A helical minibinder against a bacterial response regulator

The starting design is a 76-residue minibinder that rests its first and third helices against a response regulator transcription factor from Oxalobacteraceae, possibly a single domain of that protein. The structures and binding effects described here, however plausible, are computed rather than measured.

Target sequence: MSHEQGRPLNHPLSPPLQVFLIEDSSLVRELVIESFADIPGITLIGHADSEDEAFDQLERQRCDILILDIQLRQGNGINLLRRLGSQPQQNKQIRIIFSNNVSKGYHRLAGQLGVQYFFDKTSEFTDMRELLEQLGNGTVPSRSPKAD

Starting design: SISVRAKQFFALLREARAGGDRKRVAADIRVLRDGFARRLAEAQAKPVKSEDDERTIFRGKFYVIQADKNRPKLSQ

The predicted pose of the binder on its target:
């Protein structure tokens, strides 16, 4: 009988993974902040509500996990990813789209810009939270695929 | 408080993923869901809504959706 199971990636007493959130809705932002406060192994280090503010902050601080909406009141998340995309790789910045109604075209474009995870804001928040719990405790994440 | 109920909701989901008693977890999620729905309805009924009322409405709708999405999975 095969024993296929996830390997422990529990390395440890590392500092928490640093999360940056790009979200222009204060209601959504407060919800995300409240939800993440009890996730061991992660910490939210900042947020921005526009493309330009996010870019300016991300030039001055590094994050392990970037969570962004595609549509912003000023700018958009895809253009932000293009501006950030030539940054030196620090072994793996995890990029997560947290957005509503992402078209297949945007899904593909975000994938080309290094996004591996997509979550619908309305229906998939608990899936995103589960991913963050797995990342925070060093567990290999299960894929969160969406059949398009 | 809302923060306490949100933490309870996520703790219940973690318990179920860790192999806990799915029937009890589903029942406890239903209690939380009904509480969110009740607070949502109370805020919606106000003729003039404060910022706290708008926050309550948003959060109530959100957690009702999350509970309803996740509760059927636990009944299986």
């Amino acid at each position: 009988m095969s024993h296929e199971q996830g390997r422990p990636l529990n390395h440890p007493l590392s500092p928490p993974l640093q999360v940056f959130l790009i979200e222009d809705s204060s209601l959504v932002r407060e919800l995300v902040i409240e939800s993440f406060a009890d996730i061991p192994g992660i910490t939210l280090i900042g947020h921005a509500d526009s493309e330009d503010e996010a870019f300016d902050q991300l030039e001055r601080q590094r994050c392990d996990i970037l969570i962004l909406d595609i549509q912003l009141r000023q700018g958009n998340g895809i253009n932000l990813l293009r501006r950030l995309g030539s940054q030196p790789q620090q072994n793996k910045q995890i990029r997560i789209i947290f957005s509503n109604n992402v078209s297949k075209g945007y899904h593909r474009l975000a994938g080309q810009l290094g996004v591996q995870y997509f979550f619908d804001k309305t229906s998939e928040f608990t899936d995103m939270r589960e991913l963050l719990e797995q990342l925070g405790n060093g567990t290999v994440p299960s894929r969160s695929p969406k059949a398009d | 408080s809302i923060s306490v109920r949100a933490k309870q909701f996520f703790a219940l989901l973690r318990e179920a993923r860790a192999g806990g008693d799915r029937k009890r977890v589903a029942a406890d999620i239903r209690v939380l869901r009904d509480g969110f729905a009740r607070r949502l309805a109370e805020a919606q009924a106000k003729p003039v809504k404060s910022e706290d009322d708008e926050r309550t409405i948003f959060r109530g709708k959100f957690y009702v959706i999350q509970a309803d999405k996740n509760r059927p999975k636990l009944s299986q």

The binder's Phe10, Phe58 and Phe62 cover a hydrophobic patch formed by target Leu27, Val28, Leu31 and Phe125, while its basic side chains meet acidic target residues around the rim. Each variant is built on the current lead, initially this design. Residues belong to the binder unless assigned to the target.

The first variant combines Ser3→Arg and Gln66→Leu. Ser3 grazes target Glu34, while Gln66 hydrogen-bonds to the backbone of target Thr122 and rests on target Thr126. Predicted affinity falls sharply. Leu66 lies against target Phe125 and Thr126 but cannot supply the hydrogen bond, a plausible cost, although Arg3 may contribute.

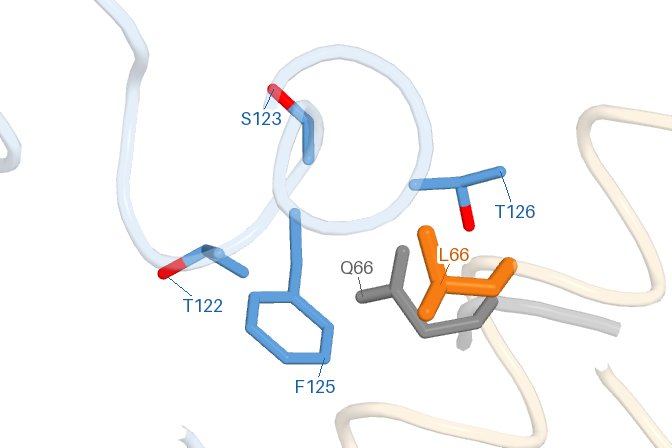
Gln66→Leu near target Thr122, Phe125 and Thr126, with the old side chain gray, the new one orange and target residues blue. These views use one predicted model apiece and draw its polar contacts as dashes; the text follows the consensus of the predictions, so the two can differ.

Lys73→Arg and Ser75→Ala alter the end of helix 3, where Lys73 brushes target Asp127 and Ser75 has no stable partner. Placed in the current lead, they shift predicted binding favorably and are carried forward. Arg73 forms a salt bridge with target Asp127 while Ala75 stays clear, which suggests, without isolating it, a benefit from arginine's longer reach.

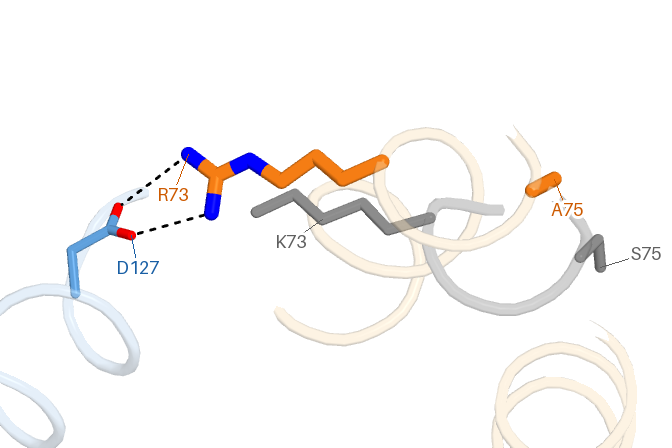
Lys73→Arg and Ser75→Ala, with target Asp127.

Next evaluated are Ser3→Tyr and Tyr63→Ile. In the current lead, Ser3 hydrogen-bonds to target Glu34 and Tyr63 leans on target Leu31. The result is modelled as a far looser binder. Tyr3 finds a hydrogen bond to target Glu30, but Ile63 loses touch with the target and helix 1 contacts rearrange. Either change could be responsible.

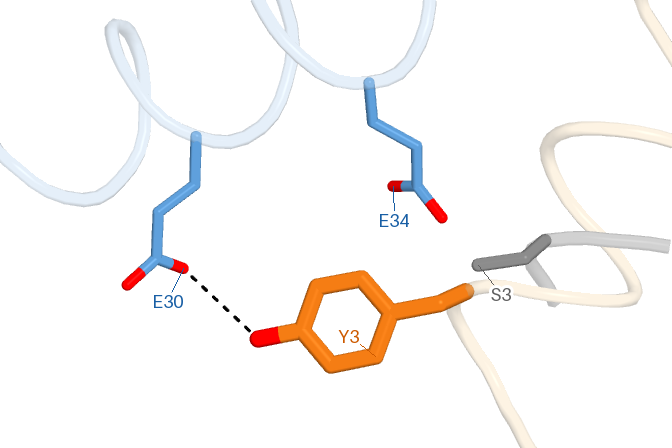
Ser3→Tyr beside target Glu30 and Glu34.

Arg17, on helix 1, forms salt bridges with target Glu130 and Glu133. After Arg17→Tyr, the binder is expected to bind more loosely. Tyrosine only skims target Glu130, and a neutral ring is presumably a poor substitute for positive charge beside two carboxylates.

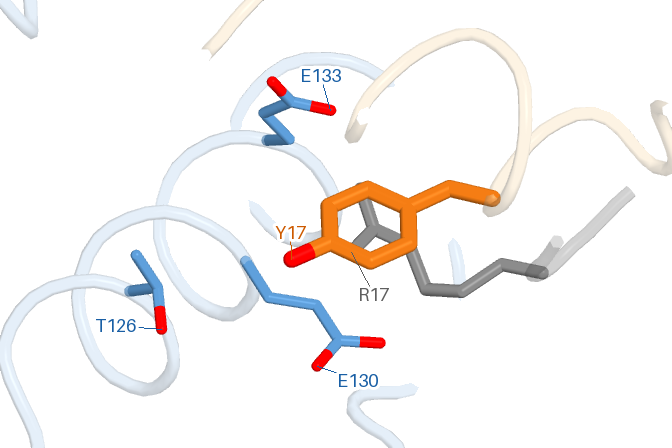
Arg17→Tyr with target Glu130 and Glu133.

Variant Ile65→Glu changes a helix 3 residue that sits against target loop residues Thr122 and Ser123. Computed affinity drops steeply. Glu65 hardly reaches target Thr122, so the likely costs are lost packing and a negative charge brought toward an acidic surface.

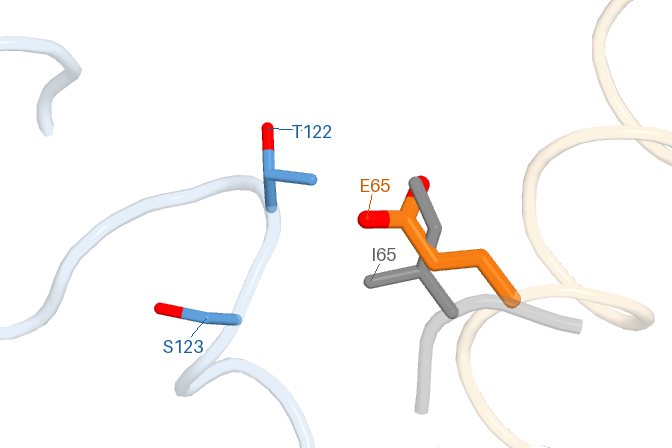
Ile65→Glu beside target Thr122 and Ser123.

Phe9→Tyr adds a hydroxyl to a helix 1 ring that rests on target Thr126. Introduced into the current lead, it shifts predicted binding very unfavorably. Tyr9 keeps the contact, but the Arg73 salt bridge disappears and Ile65 leaves target Ser123. The hydroxyl may disturb how the helices sit, though its own contacts do not explain the loss.

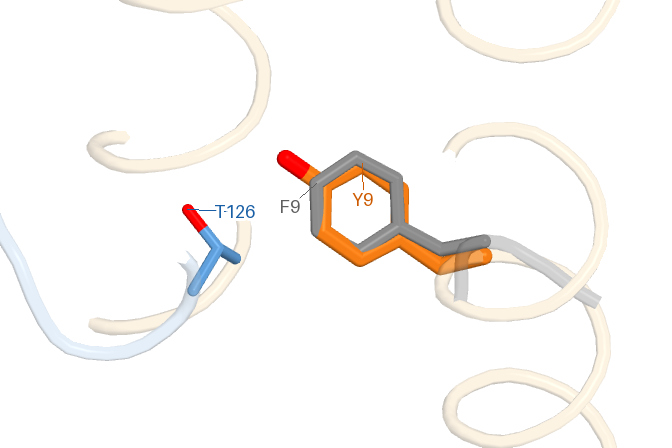
Phe9→Tyr at target Thr126.

The pair Phe58→Met and Arg59→Met is evaluated on helix 3, where Phe58 covers target Leu27, Val28 and Leu31, and Arg59 pairs with target Glu34. This binder is predicted to be much looser than the current lead. Met58 retains only target Leu27, and Met59 touches target Leu31 with no salt bridge. Reduced hydrophobic coverage and lost charge may both matter.

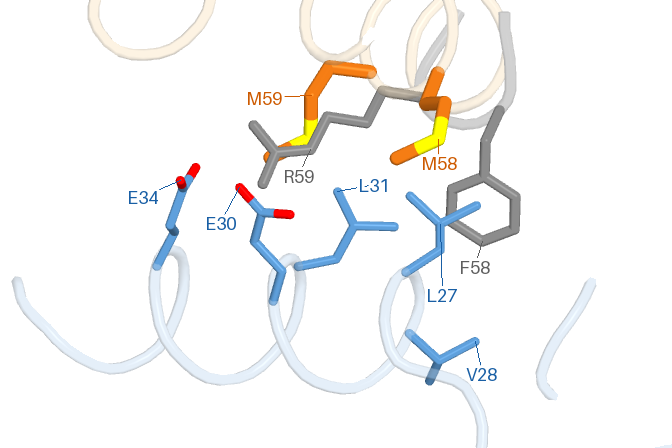
Phe58→Met and Arg59→Met, with target Leu27, Val28, Leu31 and Glu34.

Further along helix 3, Asn70 hydrogen-bonds to target Thr126. After Asn70→His, weaker binding is expected. Histidine keeps that bond and adds packing, but contacts lapse elsewhere, including a hydrogen bond from Gln66 to the backbone of target Phe125. The larger ring perhaps nudges the helix out of position.

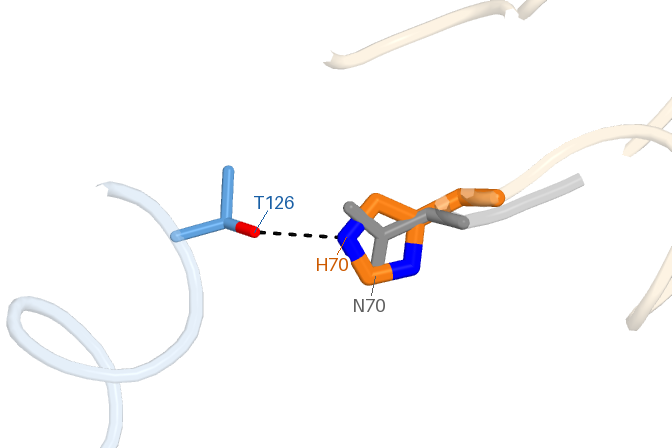
Asn70→His at target Thr126.

Another variant joins Arg14→Leu with Ile65→Leu. Arg14, on helix 1, forms a salt bridge with target Glu133 close to the like-charged target Arg129, and Ile65 contacts target Thr122 and Ser123. Modelled affinity decreases. Leu14 scarcely meets target Glu133, and Leu65 keeps only target Thr122. These losses apparently outweigh any relief of charge repulsion.

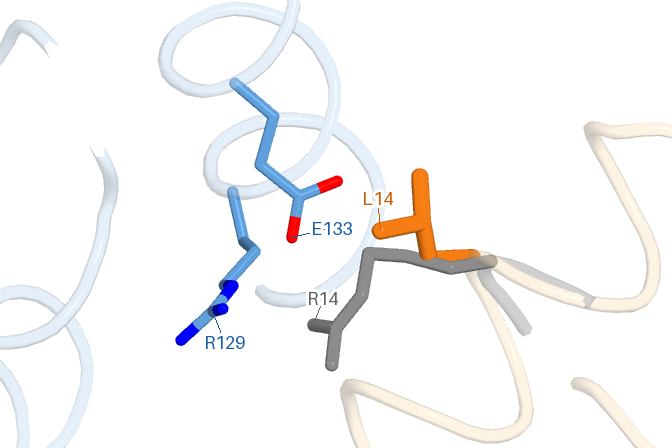
Arg14→Leu near target Arg129 and Glu133.

Arg73→Pro replaces the partner of target Asp127. In the current lead, it moves computed binding strongly in the unfavorable direction. Proline makes no lasting target contact, and beyond forfeiting the salt bridge it probably distorts the end of the helix.

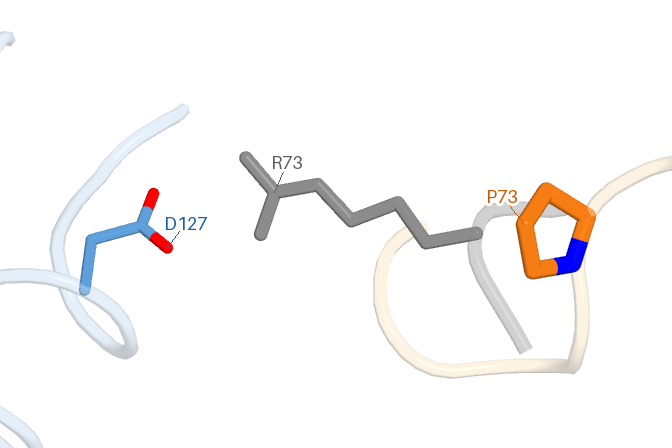
Arg73→Pro with target Asp127.

Phe9→Leu and Gln66→Arg are assessed together. Both original residues touch target Thr126, and Gln66 now hydrogen-bonds to the target backbone at Thr122, Phe125 and Thr126. The predicted result is a far looser binder. No reliable bound arrangement emerges, so the new contacts are unknown. Arginine may be too long for the glutamine's site, but Leu9 could also be responsible.

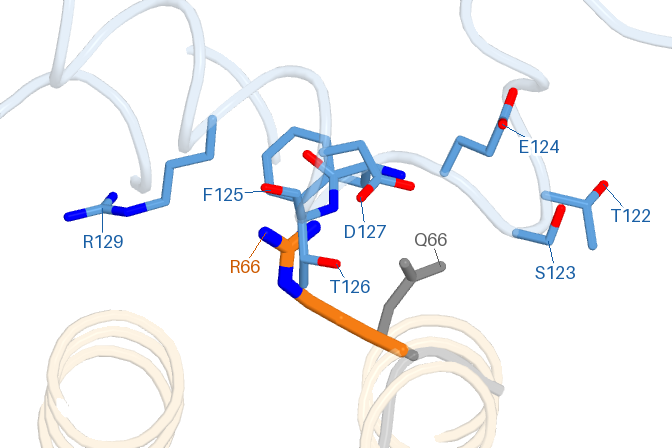
Gln66→Arg overlaid on the earlier design's pose, near target Thr122, Phe125 and Thr126.

Arg30 and Arg39 lie on helix 2, with no persistent target contact. After Arg30→Gln and Arg39→Glu, the binder is expected to bind more tightly, and both changes are kept. Neither new residue engages the target, while Arg59 gains contact with target Leu31 and Arg55 leaves target Leu27. The contacts offer no clear explanation, and the effect may arise within the binder's own fold.

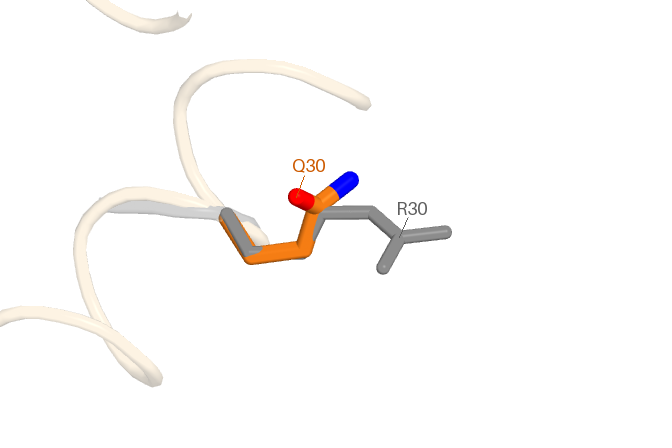
Arg30→Gln, with no target residue near enough to draw.

Variant Phe10→Gln with Ile65→Val alters a helix 1 ring lying on target Phe125 and Arg129, along with the contact to target Thr122 and Ser123. Predicted affinity declines. Gln10 hydrogen-bonds to target Arg129 but gives up target Phe125, and Val65 no longer reaches target Ser123. The polar gain seemingly fails to repay the lost packing.

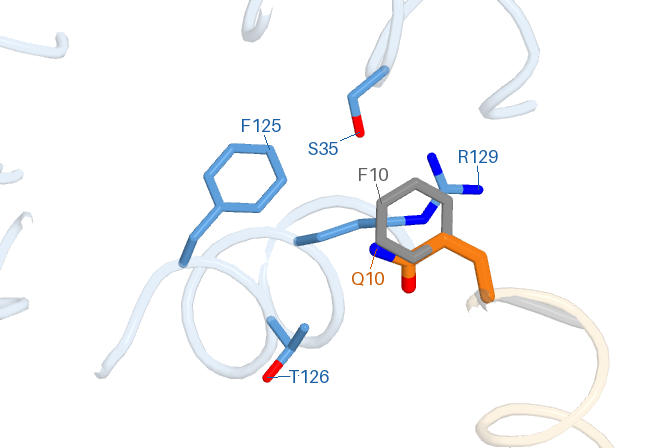
Phe10→Gln with target Phe125 and Arg129.

Arg59→Lys and Phe62→Trp affect two residues touching target Leu31, the first also paired with target Glu34 and the second set against target Phe125. Together they leave modelled binding about where it was and are not adopted. Lys59 preserves the arginine's contacts, while Trp62 additionally reaches target Val28, Phe98 and Lys121. Wider contact brings no evident gain, unless the two changes offset each other.

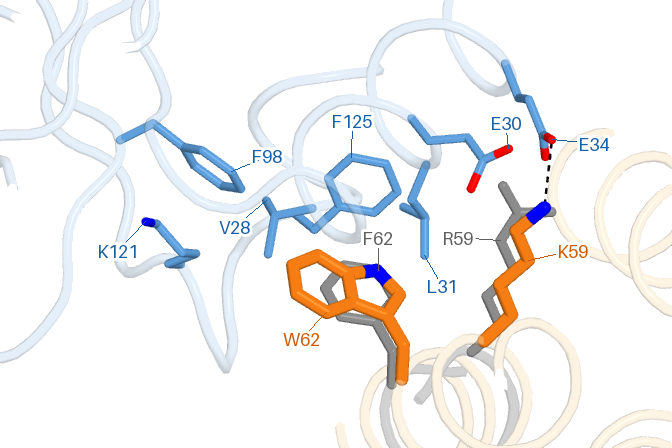
Arg59→Lys and Phe62→Trp among target Leu31, Glu34, Phe98 and Phe125.

Under evaluation next are Leu13→Thr and Arg73→His. Leu13, on helix 1, rests on target Thr126, and Arg73 pairs with target Asp127. The resulting binder is computed to be much looser. Neither replacement holds a target contact, probably because both are shorter and histidine is mostly uncharged, although their shares cannot be separated.

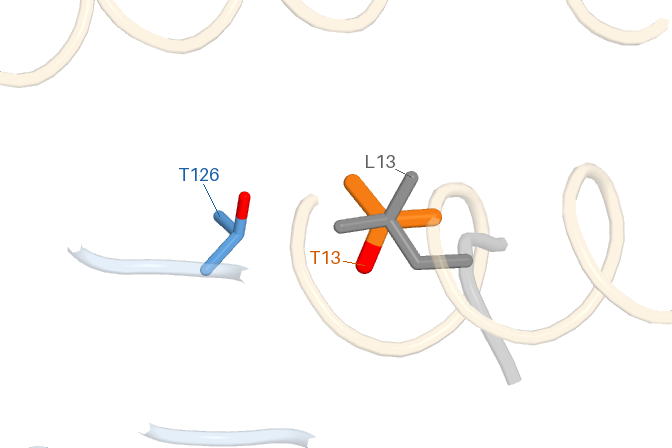
Leu13→Thr with target Thr126.

Phe62, on helix 3, lies against target Leu31 and Phe125. After Phe62→Tyr, tighter binding is predicted, and the change is retained. Tyr62 keeps both contacts, adds target Thr122 and hydrogen-bonds to the backbone of target Lys121. The hydroxyl appears to anchor the ring to the loop without sacrificing hydrophobic packing.

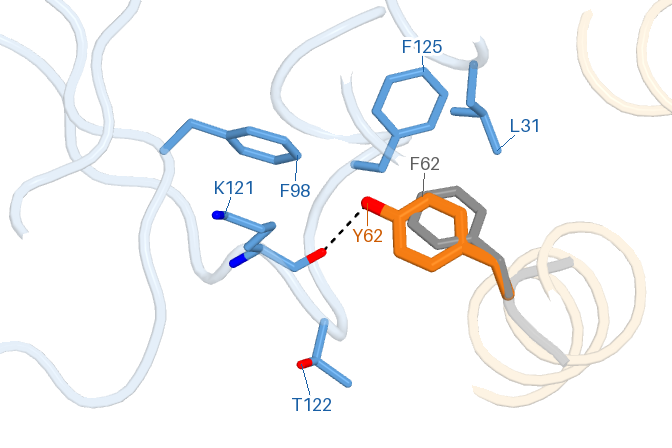
Phe62→Tyr among target Leu31, Lys121, Thr122 and Phe125.

The best design overall carries Arg30→Gln, Arg39→Glu, Phe62→Tyr, Lys73→Arg and Ser75→Ala. It is predicted to bind far better than the starting design, with a confidently modelled interface.

Final design: SISVRAKQFFALLREARAGGDRKRVAADIQVLRDGFARELAEAQAKPVKSEDDERTIFRGKYYVIQADKNRPRLAQ

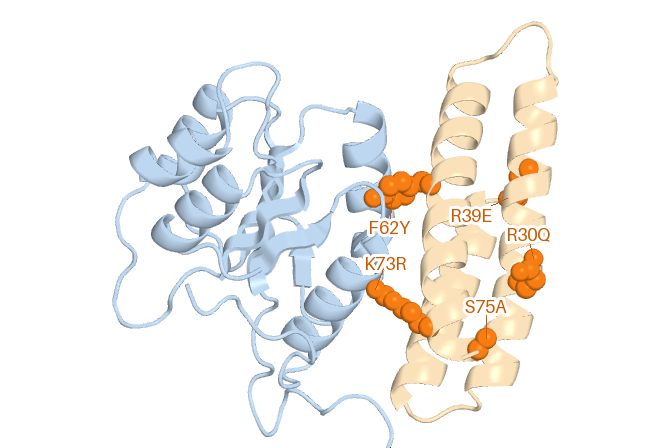
The final complex, with the target pale blue, the binder pale orange and side chains that differ from the start as orange spheres.

Against this target, the predictions favor an aromatic core, with Phe10, Phe58, Tyr62 and Tyr63 over the hydrophobic patch and the Tyr62 hydroxyl reaching the loop backbone. Along the target stretch from Thr122 to Thr126, they favor nonpolar Phe9, Leu13 and Ile65 beside the hydrogen-bonding amides Gln66 and Asn70. The acidic rim suits long, positive side chains at binder positions 14, 17, 59 and 73, while helix 2 appears to benefit from less positive charge.

Single changes argue against tyrosine at binder position 9 or 17, glutamate at 65, histidine at 70 and proline at 73. Paired changes suggest, less certainly, that predicted binding also suffers when Gln66 is replaced or the hydrophobic side chains at the interface are made smaller.